# Mutating a nanobody against an MPN domain-containing protein

The target is an MPN domain-containing protein from Alphaproteobacteria.

Target sequence: MFDNWRAVTDYARAELAGQMTEQARTLYLDGRNQLISEKIQEGTVDTAPLYPREVVRGALEAGASALILIHNHPSGDPTPASADISVTRVVVEAAKVFDISVHDHLIVGRGEVFSMRGRGLL

Starting nanobody, numbered sequentially along the chain: QVQLQESGGGLVQPGGSLRLSCAASGSISSIKMMGWYRQAPGKQRELVAAITSSGNTYYADSVKGRFTISRDNAKNTVYLQMNSLKPEDTAVYYCTALTAKTFRQYWGQGTQVTVSS

Co-folded model of the target and the binder:
Amino acid sequence: MFDNWRAVTDYARAELAGQMTEQARTLYLDGRNQLISEKIQEGTVDTAPLYPREVVRGALEAGASALILIHNHPSGDPTPASADISVTRVVVEAAKVFDISVHDHLIVGRGEVFSMRGRGLL
Amino acid sequence: QVQLQESGGGLVQPGGSLRLSCAASGSISSIKMMGWYRQAPGKQRELVAAITSSGNTYYADSVKGRFTISRDNAKNTVYLQMNSLKPEDTAVYYCTALTAKTFRQYWGQGTQVTVSS
Repeated sequence: MFDNWRAVTDYARAELAGQMTEQARTLYLDGRNQLISEKIQEGTVDTAPLYPREVVRGALEAGASALILIHNHPSGDPTPASADISVTRVVVEAAKVFDISVHDHLIVGRGEVFSMRGRGLL
Repeated sequence: QVQLQESGGGLVQPGGSLRLSCAASGSISSIKMMGWYRQAPGKQRELVAAITSSGNTYYADSVKGRFTISRDNAKNTVYLQMNSLKPEDTAVYYCTALTAKTFRQYWGQGTQVTVSS
């Protein structure tokens, strides 16, 4: 069990809640859930820069055993779009081939964070 | 390990101001975020304000516009400037720090803020 979940969600909120454009972050973790690296991709006002190919590439380059996906909605509404759910599932399936776990996808709004794992979408 | 020492709490009249300080010591190079939680009697602990190592800040809606978080990197200290205080702000305020490697969260011992006539 990843027992520092509140800490990760607080961090995500602090980094992303105030952003005026979409930004994606991938946290790459080792087998003890220690952070290896953080990849930050900045998008535009309307574009989430979350690409399964690049997520998995980053995981392989980092030697990650697990990852957490994070992005914000500048609108302030953390509810996932259907595209957010679809891309997450693609990442999960692609990572699974390499025995890489996707612990969660967090979507940051104005003051709230939506956890896909917490809502049963992972 | 990270140790956090809060100061600056106390009793203040409505509309008044206080400045909380939190000095971090120990393994401080790994801190990604520092901030303040508060807990009023009978309520759950809530994140009030945070500042990250990249300089981004967060404020709870209930304090936005009245509270300002800042960081003095030379002193490894964060400050919470609390203006226009209301009785609803009465709580124990806890400093917190989050380290990068384990996402481990450290807590201060808390400082009481009481807003009362």

All structures and binding effects described here are predicted by computation, not measured in a laboratory.

## T52N/S54Y/N56Y/Q105L

What happens with three mutations in the nanobody's CDR2 loop and one in CDR3?

Result: Predicted binding is much weaker. The binder's Thr52, Ser54 and Asn56 originally all hydrogen-bond to target Glu15, while Gln105 only grazes the target. The new design has no reliable binding position. Disrupting the polar cluster is a plausible cause, but no single mutation can be blamed.

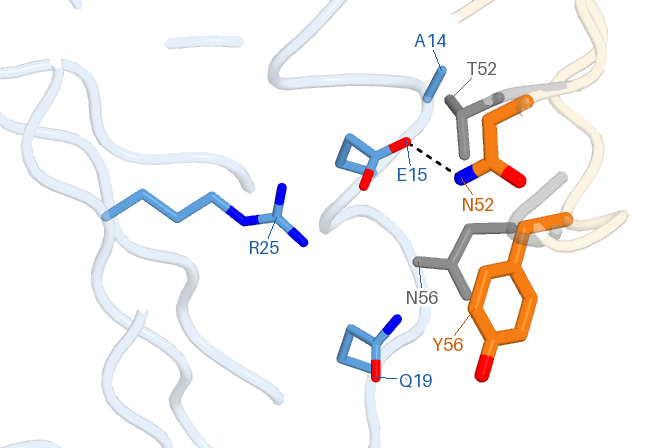
N56Y and T52N near target Ala14, Glu15, Gln19 and Arg25, with old side chains gray, new ones orange and target residues blue. The close-ups each come from a single predicted structure, whose polar contacts are dashed; the text follows the consensus of the predictions, so the two can differ.

## K32R/M33D/S54R/L98F

How does a design fare with mutations in all three CDRs?

Result: The set is predicted to be very harmful, leaving the complex uncertain. Originally, binder Lys32 forms a salt bridge with target Glu38, and Lys32, Met33 and Leu98 all lean against target Tyr11. Asp33 may be one problem, since it brings negative charge where methionine touches target Asp10.

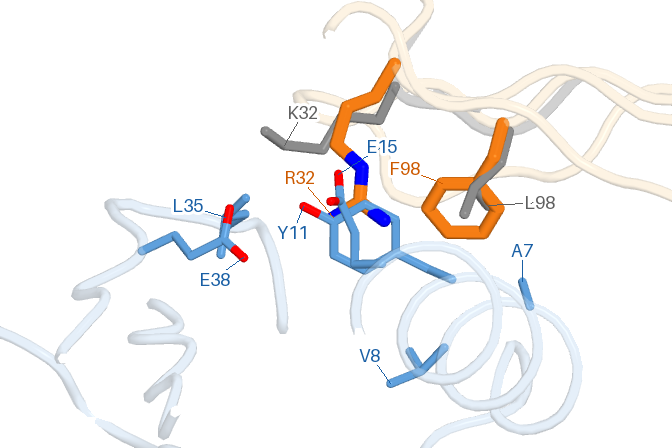
L98F and K32R laid onto the earlier design's pose, near target Ala7, Tyr11 and Glu38.

## A50K/S54R/Y58N/T102S

What about three CDR2 mutations paired with a conservative one in CDR3?

Result: Predicted binding is far weaker. The binder gives up Tyr58's ring, which covers target Arg13 and Ala14, and gains a long lysine at position 50, where alanine just reaches target Ala14. Either could matter, but no dependable arrangement emerges to tell us.

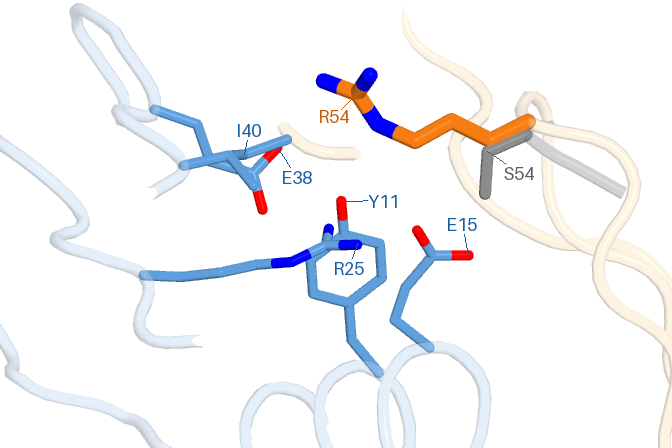
S54R near target Tyr11, Glu15, Arg25 and Glu38.

## F103Y

Can Phe103 in CDR3 take an added hydroxyl?

Result: The mutation is predicted to be harmful. Phenylalanine nestles against target Asn4, Val8, Leu27 and Leu35. Tyrosine keeps the last three, reaches target Tyr11 and hydrogen-bonds to Asn4 through backbone atoms. Its hydroxyl may be costly to bury in this greasy patch, and binder Met33 and Lys101 also lose some packing.

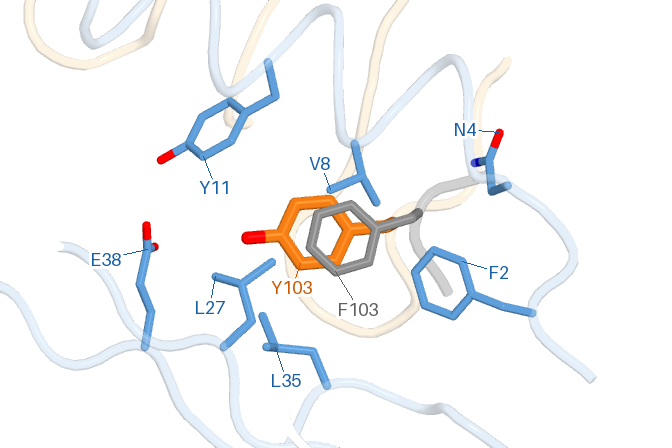
F103Y among target Asn4, Val8, Tyr11, Leu27 and Leu35.

## K32W/S54N/K101F/F103V

Suppose two lysines turn aromatic while positions 54 and 103 also change?

Result: Together these are predicted to be very harmful, and the nanobody cannot be placed with confidence. Tryptophan cannot reproduce binder Lys32's salt bridge to target Glu38, and valine offers the hydrophobic patch much less surface than Phe103. Their effects cannot be separated from those of the other two mutations.

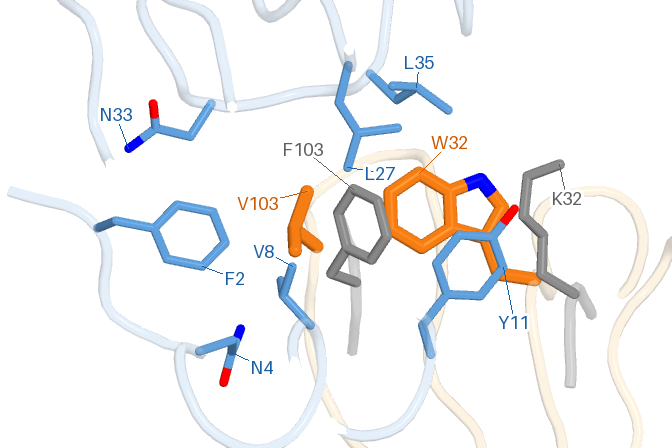
F103V and K32W near target Val8, Tyr11, Leu27 and Leu35.

## T52G

What follows from removing the side chain at CDR2 position 52?

Result: Predicted binding is weaker. Threonine rests on target Ala14 and Glu15 and hydrogen-bonds to the latter, whereas glycine scarcely reaches Glu15. Binder Met33 and Tyr58 also slip off Ala14, suggesting that threonine helps seat its neighbors.

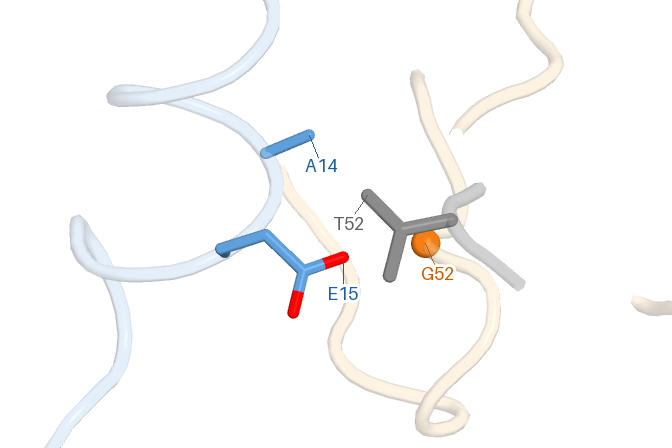
T52G beside target Ala14 and Glu15.

## S54D

How does a negative charge fare at CDR2 position 54?

Result: It is predicted to be harmful. Serine hydrogen-bonds to target Glu15. Aspartate gains a salt bridge with target Arg25, but loses that hydrogen bond and presses against Glu15's negative charge. The cost apparently outweighs the gain.

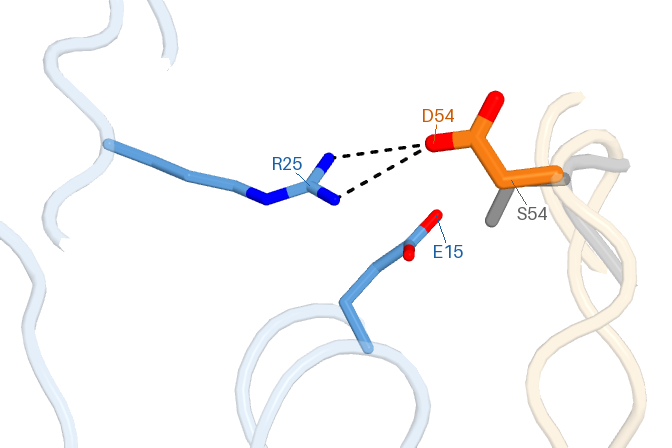
S54D near target Glu15 and Arg25.

## T102S

Does CDR3's Thr102 need its methyl group?

Result: Losing it is predicted to be harmless, with no clear gain. A backbone hydrogen bond with target Asn4 gives way to a bond to target Arg32's backbone, and binder Lys101 loses its backbone link to target Leu35. This stretch seems to tolerate rearrangement, but the best design so far keeps threonine.

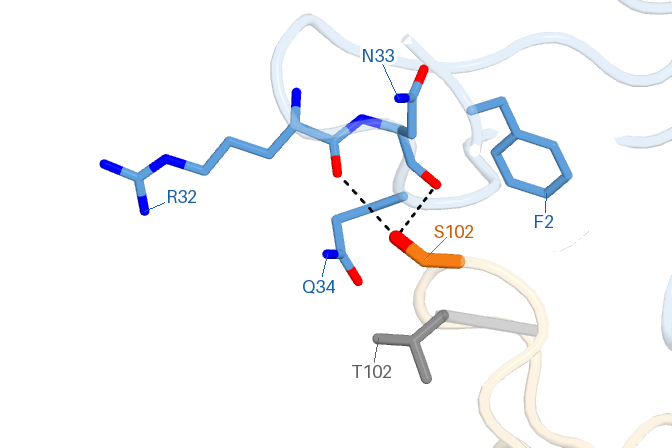
T102S near target Arg32, Asn33 and Gln34.

## Y58S

Can a small hydroxyl side chain stand in for CDR2's Tyr58?

Result: Predicted binding is weaker with serine. Tyrosine lies across target Arg13 and Ala14, while serine reaches only Ala14, and binder Met33 loses its own contact there. The ring's broad surface is probably what counts.

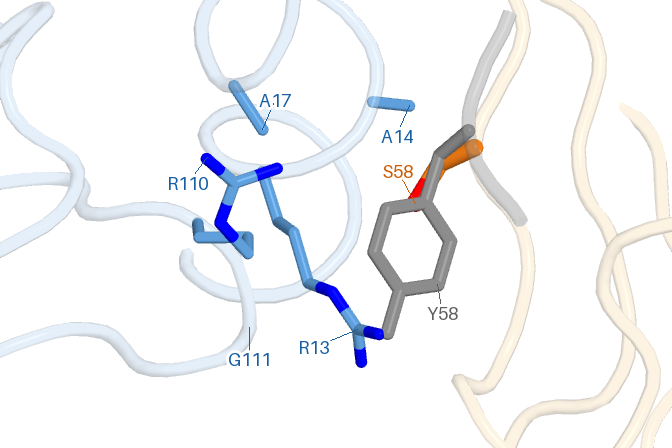
Y58S near target Arg13, Ala14 and Ala17.

## M33I

What if CDR1's Met33 becomes another hydrophobic residue, isoleucine?

Result: This single mutation is predicted to be very harmful. Methionine fits against target Asp10, Tyr11 and Ala14, and with isoleucine no credible complex forms. Shape may be the reason: methionine is slender and flexible, while isoleucine branches next to the backbone.

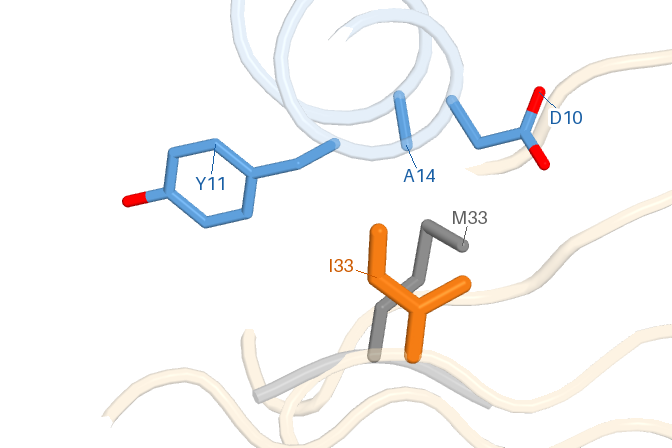
M33I beside target Asp10, Tyr11 and Ala14.

## A100L

What does a larger hydrophobic side chain do at CDR3 position 100?

Result: Leucine is predicted to be helpful. Alanine hardly reaches target Leu35, but leucine sits against it, and binder Phe103 now also touches target Leu29. Some contacts shift elsewhere, including the loss of binder Asn56's bond to target Glu15's backbone. Fuller coverage of the hydrophobic patch probably explains the gain. A100L joins the best design so far.

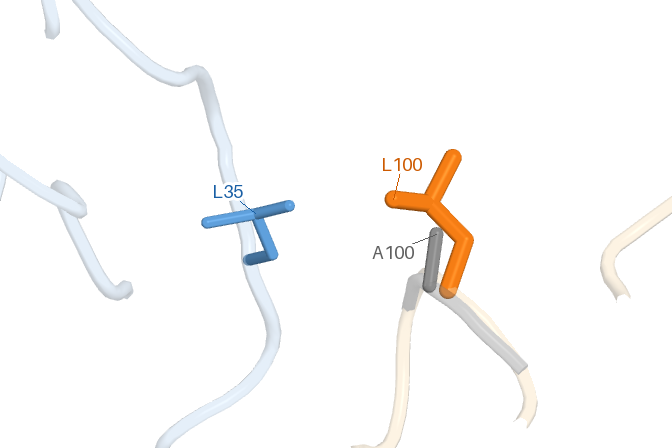
A100L beside target Leu35.

## K101R

Does it matter which positive residue occupies CDR3 position 101?

Result: Predicted binding is essentially unchanged. Arginine loses lysine's packing against target Gln34, keeps the backbone-to-backbone hydrogen bond with target Leu35 and adds another bond to that backbone. The changes appear to balance, and this design is not carried forward.

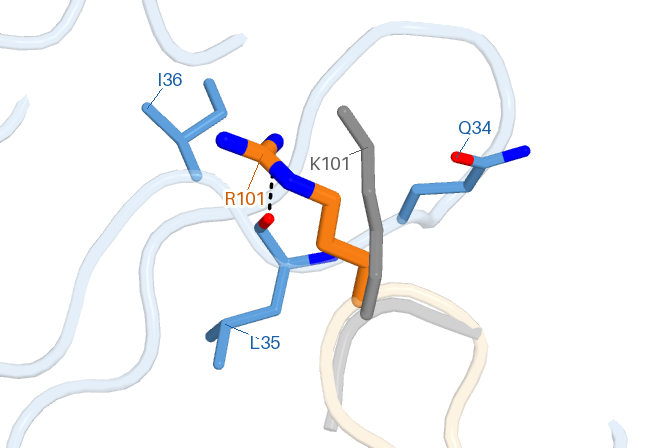
K101R near target Gln34, Leu35 and Ile36.

## S54R/T57I/K101R/Q105T

What comes of two mutations in CDR2 and two in CDR3?

Result: Predicted binding is stronger, and all four enter the best design so far. Where Ser54 hydrogen-bonded to target Glu15, Arg54 forms salt bridges with target Glu15 and Glu38 and hydrogen-bonds to target Tyr11, although it lies near the positive target Arg25. Binder Arg101 hydrogen-bonds to target Gln34, Ile57 stays peripheral, and Thr105 gives up glutamine's hydrogen bond to target Asp10.

Arg54 is a plausible contributor, but it is never tested alone. Its presence in two much weaker designs shows how much the accompanying mutations can matter.

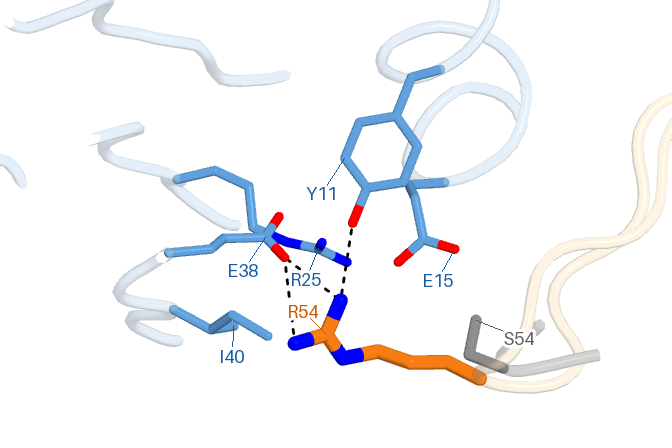
S54R among target Tyr11, Glu15, Arg25 and Glu38.

## L98V

What happens when CDR3's Leu98 is shortened to valine?

Result: The mutation is predicted to be harmless. Valine keeps the contact with target Ala7 but no longer reaches Tyr11, while binder Trp107 picks up target Arg6, perhaps compensating. With no clear gain, leucine stays.

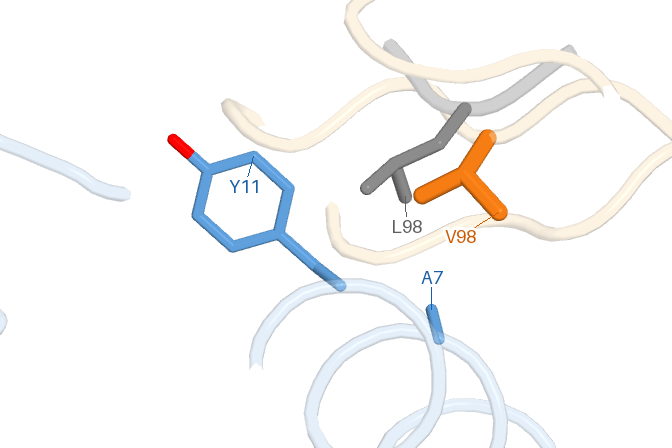
L98V near target Ala7 and Tyr11.

## F103H

Can histidine's ring replace phenylalanine's at position 103?

Result: Predicted binding is much weaker. Histidine retains only the contact with target Asn4, abandoning Val8, Leu27, Leu29 and Leu35, and binder Arg54 loses its bond to target Tyr11. A smaller, more polar ring seems poorly suited to this patch.

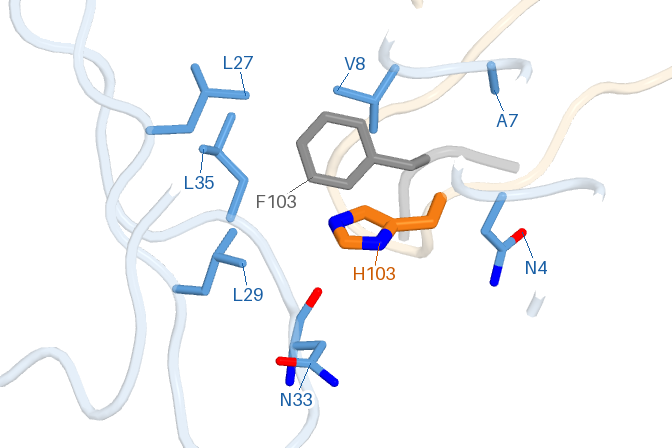
F103H near target Asn4, Val8, Leu27, Leu29 and Leu35.

## T52I/Y58N/L98F/L100F

How do two CDR2 mutations combine with two new phenylalanines in CDR3?

Result: The combination is predicted to be very harmful, with no trustworthy binding geometry. It removes binder Thr52's hydroxyl, which bonds to target Glu15, and Tyr58's ring. The phenylalanines might also crowd target Tyr11 and Leu35, though the individual effects are unknown.

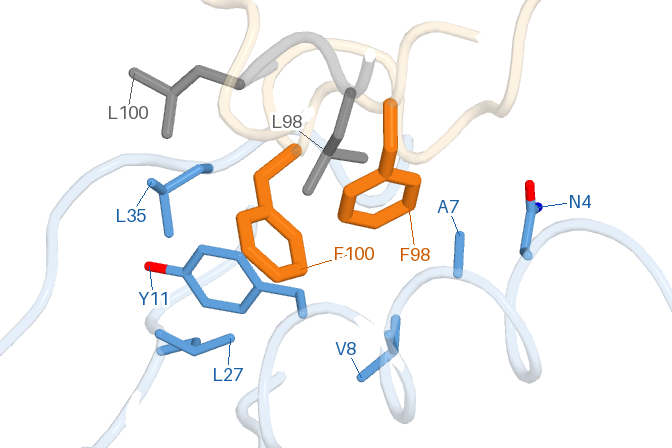
L100F and L98F near target Ala7, Val8, Tyr11 and Leu35.

## I57Y

What does an aromatic ring do at CDR2 position 57?

Result: It is predicted to be harmless. Isoleucine and tyrosine both merely brush target Ala14, so the side chain probably matters little to the interface. Ile57 remains.

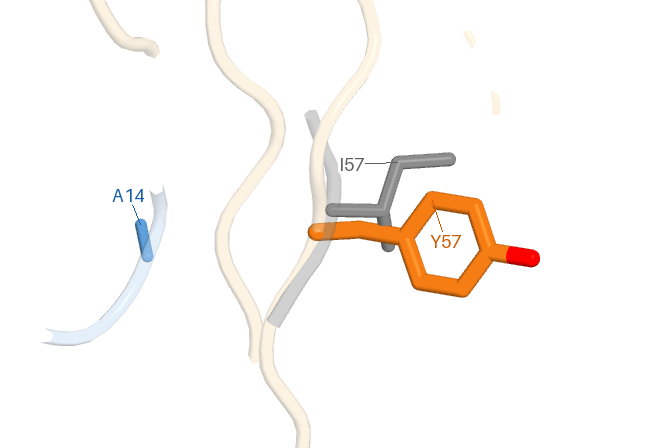
I57Y near target Ala14.

## F103W

And what of tryptophan at position 103?

Result: Predicted binding is about the same. Tryptophan keeps phenylalanine's partners, adds target Phe2 and Ala7, and hydrogen-bonds to target Asn33's backbone. Binder Asp61 gains a salt bridge with target Arg110, while Leu98 loses target Tyr11. A large, mostly nonpolar ring seems to suit the patch, but extra contacts bring no clear advantage, and Phe103 is retained.

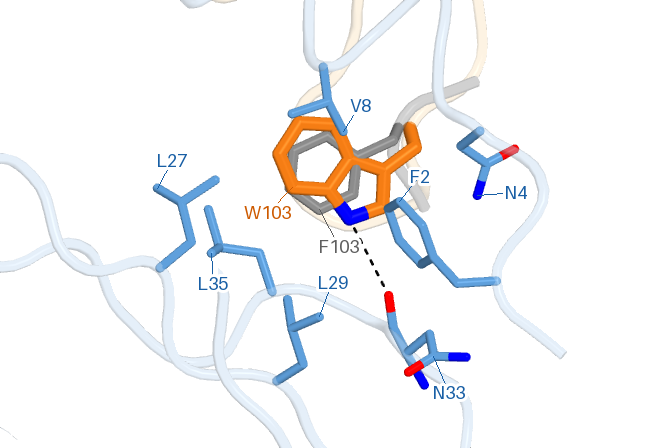
F103W among target Phe2, Val8, Leu27, Leu29, Asn33 and Leu35.

## T99I

What if CDR3's Thr99 trades its hydroxyl for more hydrocarbon?

Result: The mutation is predicted to be helpful and is kept. Neither residue consistently touches the target, so direct contacts do not explain the gain. Isoleucine might steady the loop, but that is conjecture.

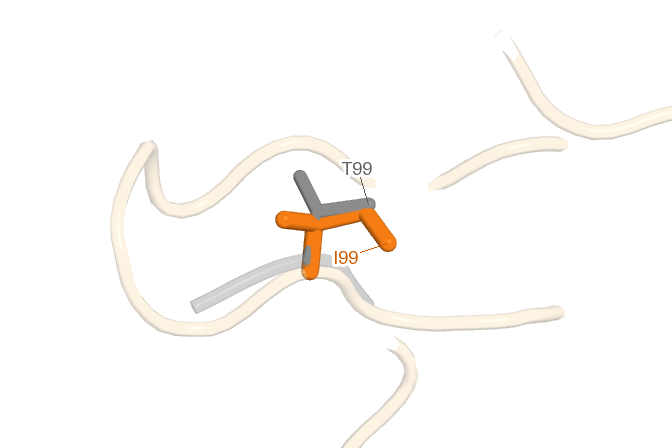
T99I, with no target residue close enough to be drawn.

## The final design

The best design overall carries S54R/T57I/T99I/A100L/K101R/Q105T. Its predicted binding is much stronger than the starting nanobody's, and its interface is modelled with confidence.

Final sequence: QVQLQESGGGLVQPGGSLRLSCAASGSISSIKMMGWYRQAPGKQRELVAAITSRGNIYYADSVKGRFTISRDNAKNTVYLQMNSLKPEDTAVYYCTALILRTFRTYWGQGTQVTVSS

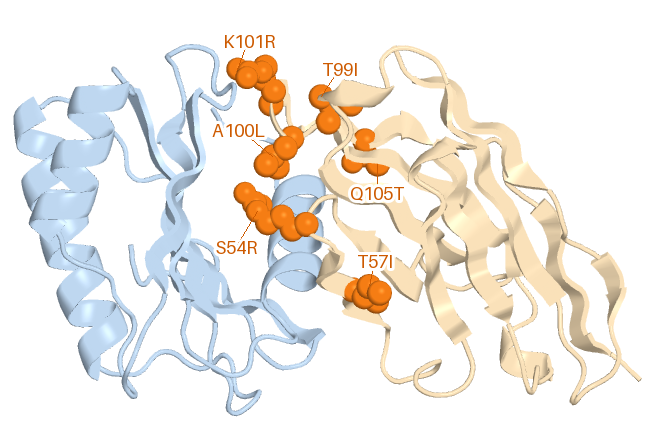
The whole final complex, with the target pale blue, the binder pale orange and side chains that differ from the start as orange spheres.

## What does this target want from a binder?

The predictions favor hydrophobic coverage of target Val8, Leu27, Leu29 and Leu35. Binder position 103 needs a large, mostly nonpolar ring, phenylalanine or tryptophan, supported by Leu100 against target Leu35 and Tyr11. Lysine or arginine at 101 can pair backbones with target Leu35, and isoleucine is preferred to threonine at 99, apparently indirectly.

Along the target helix containing Asp10, Tyr11, Arg13 and Ala14, they favor flexible Met33, aromatic Tyr58 and leucine or valine at 98, with framework Tyr37 and Leu47 meeting target Asp10. Around target Glu15, they favor hydrogen bonds from Thr52 and Asn56. Arg54, bridging target Glu15 and Glu38, belongs to the favored combination, although its own contribution is unresolved.

They argue against isoleucine at 33, glycine at 52, aspartate at 54, serine at 58, and tyrosine or especially histidine at 103. Changing several well-engaged positions at once is also risky, whereas position 57 appears tolerant.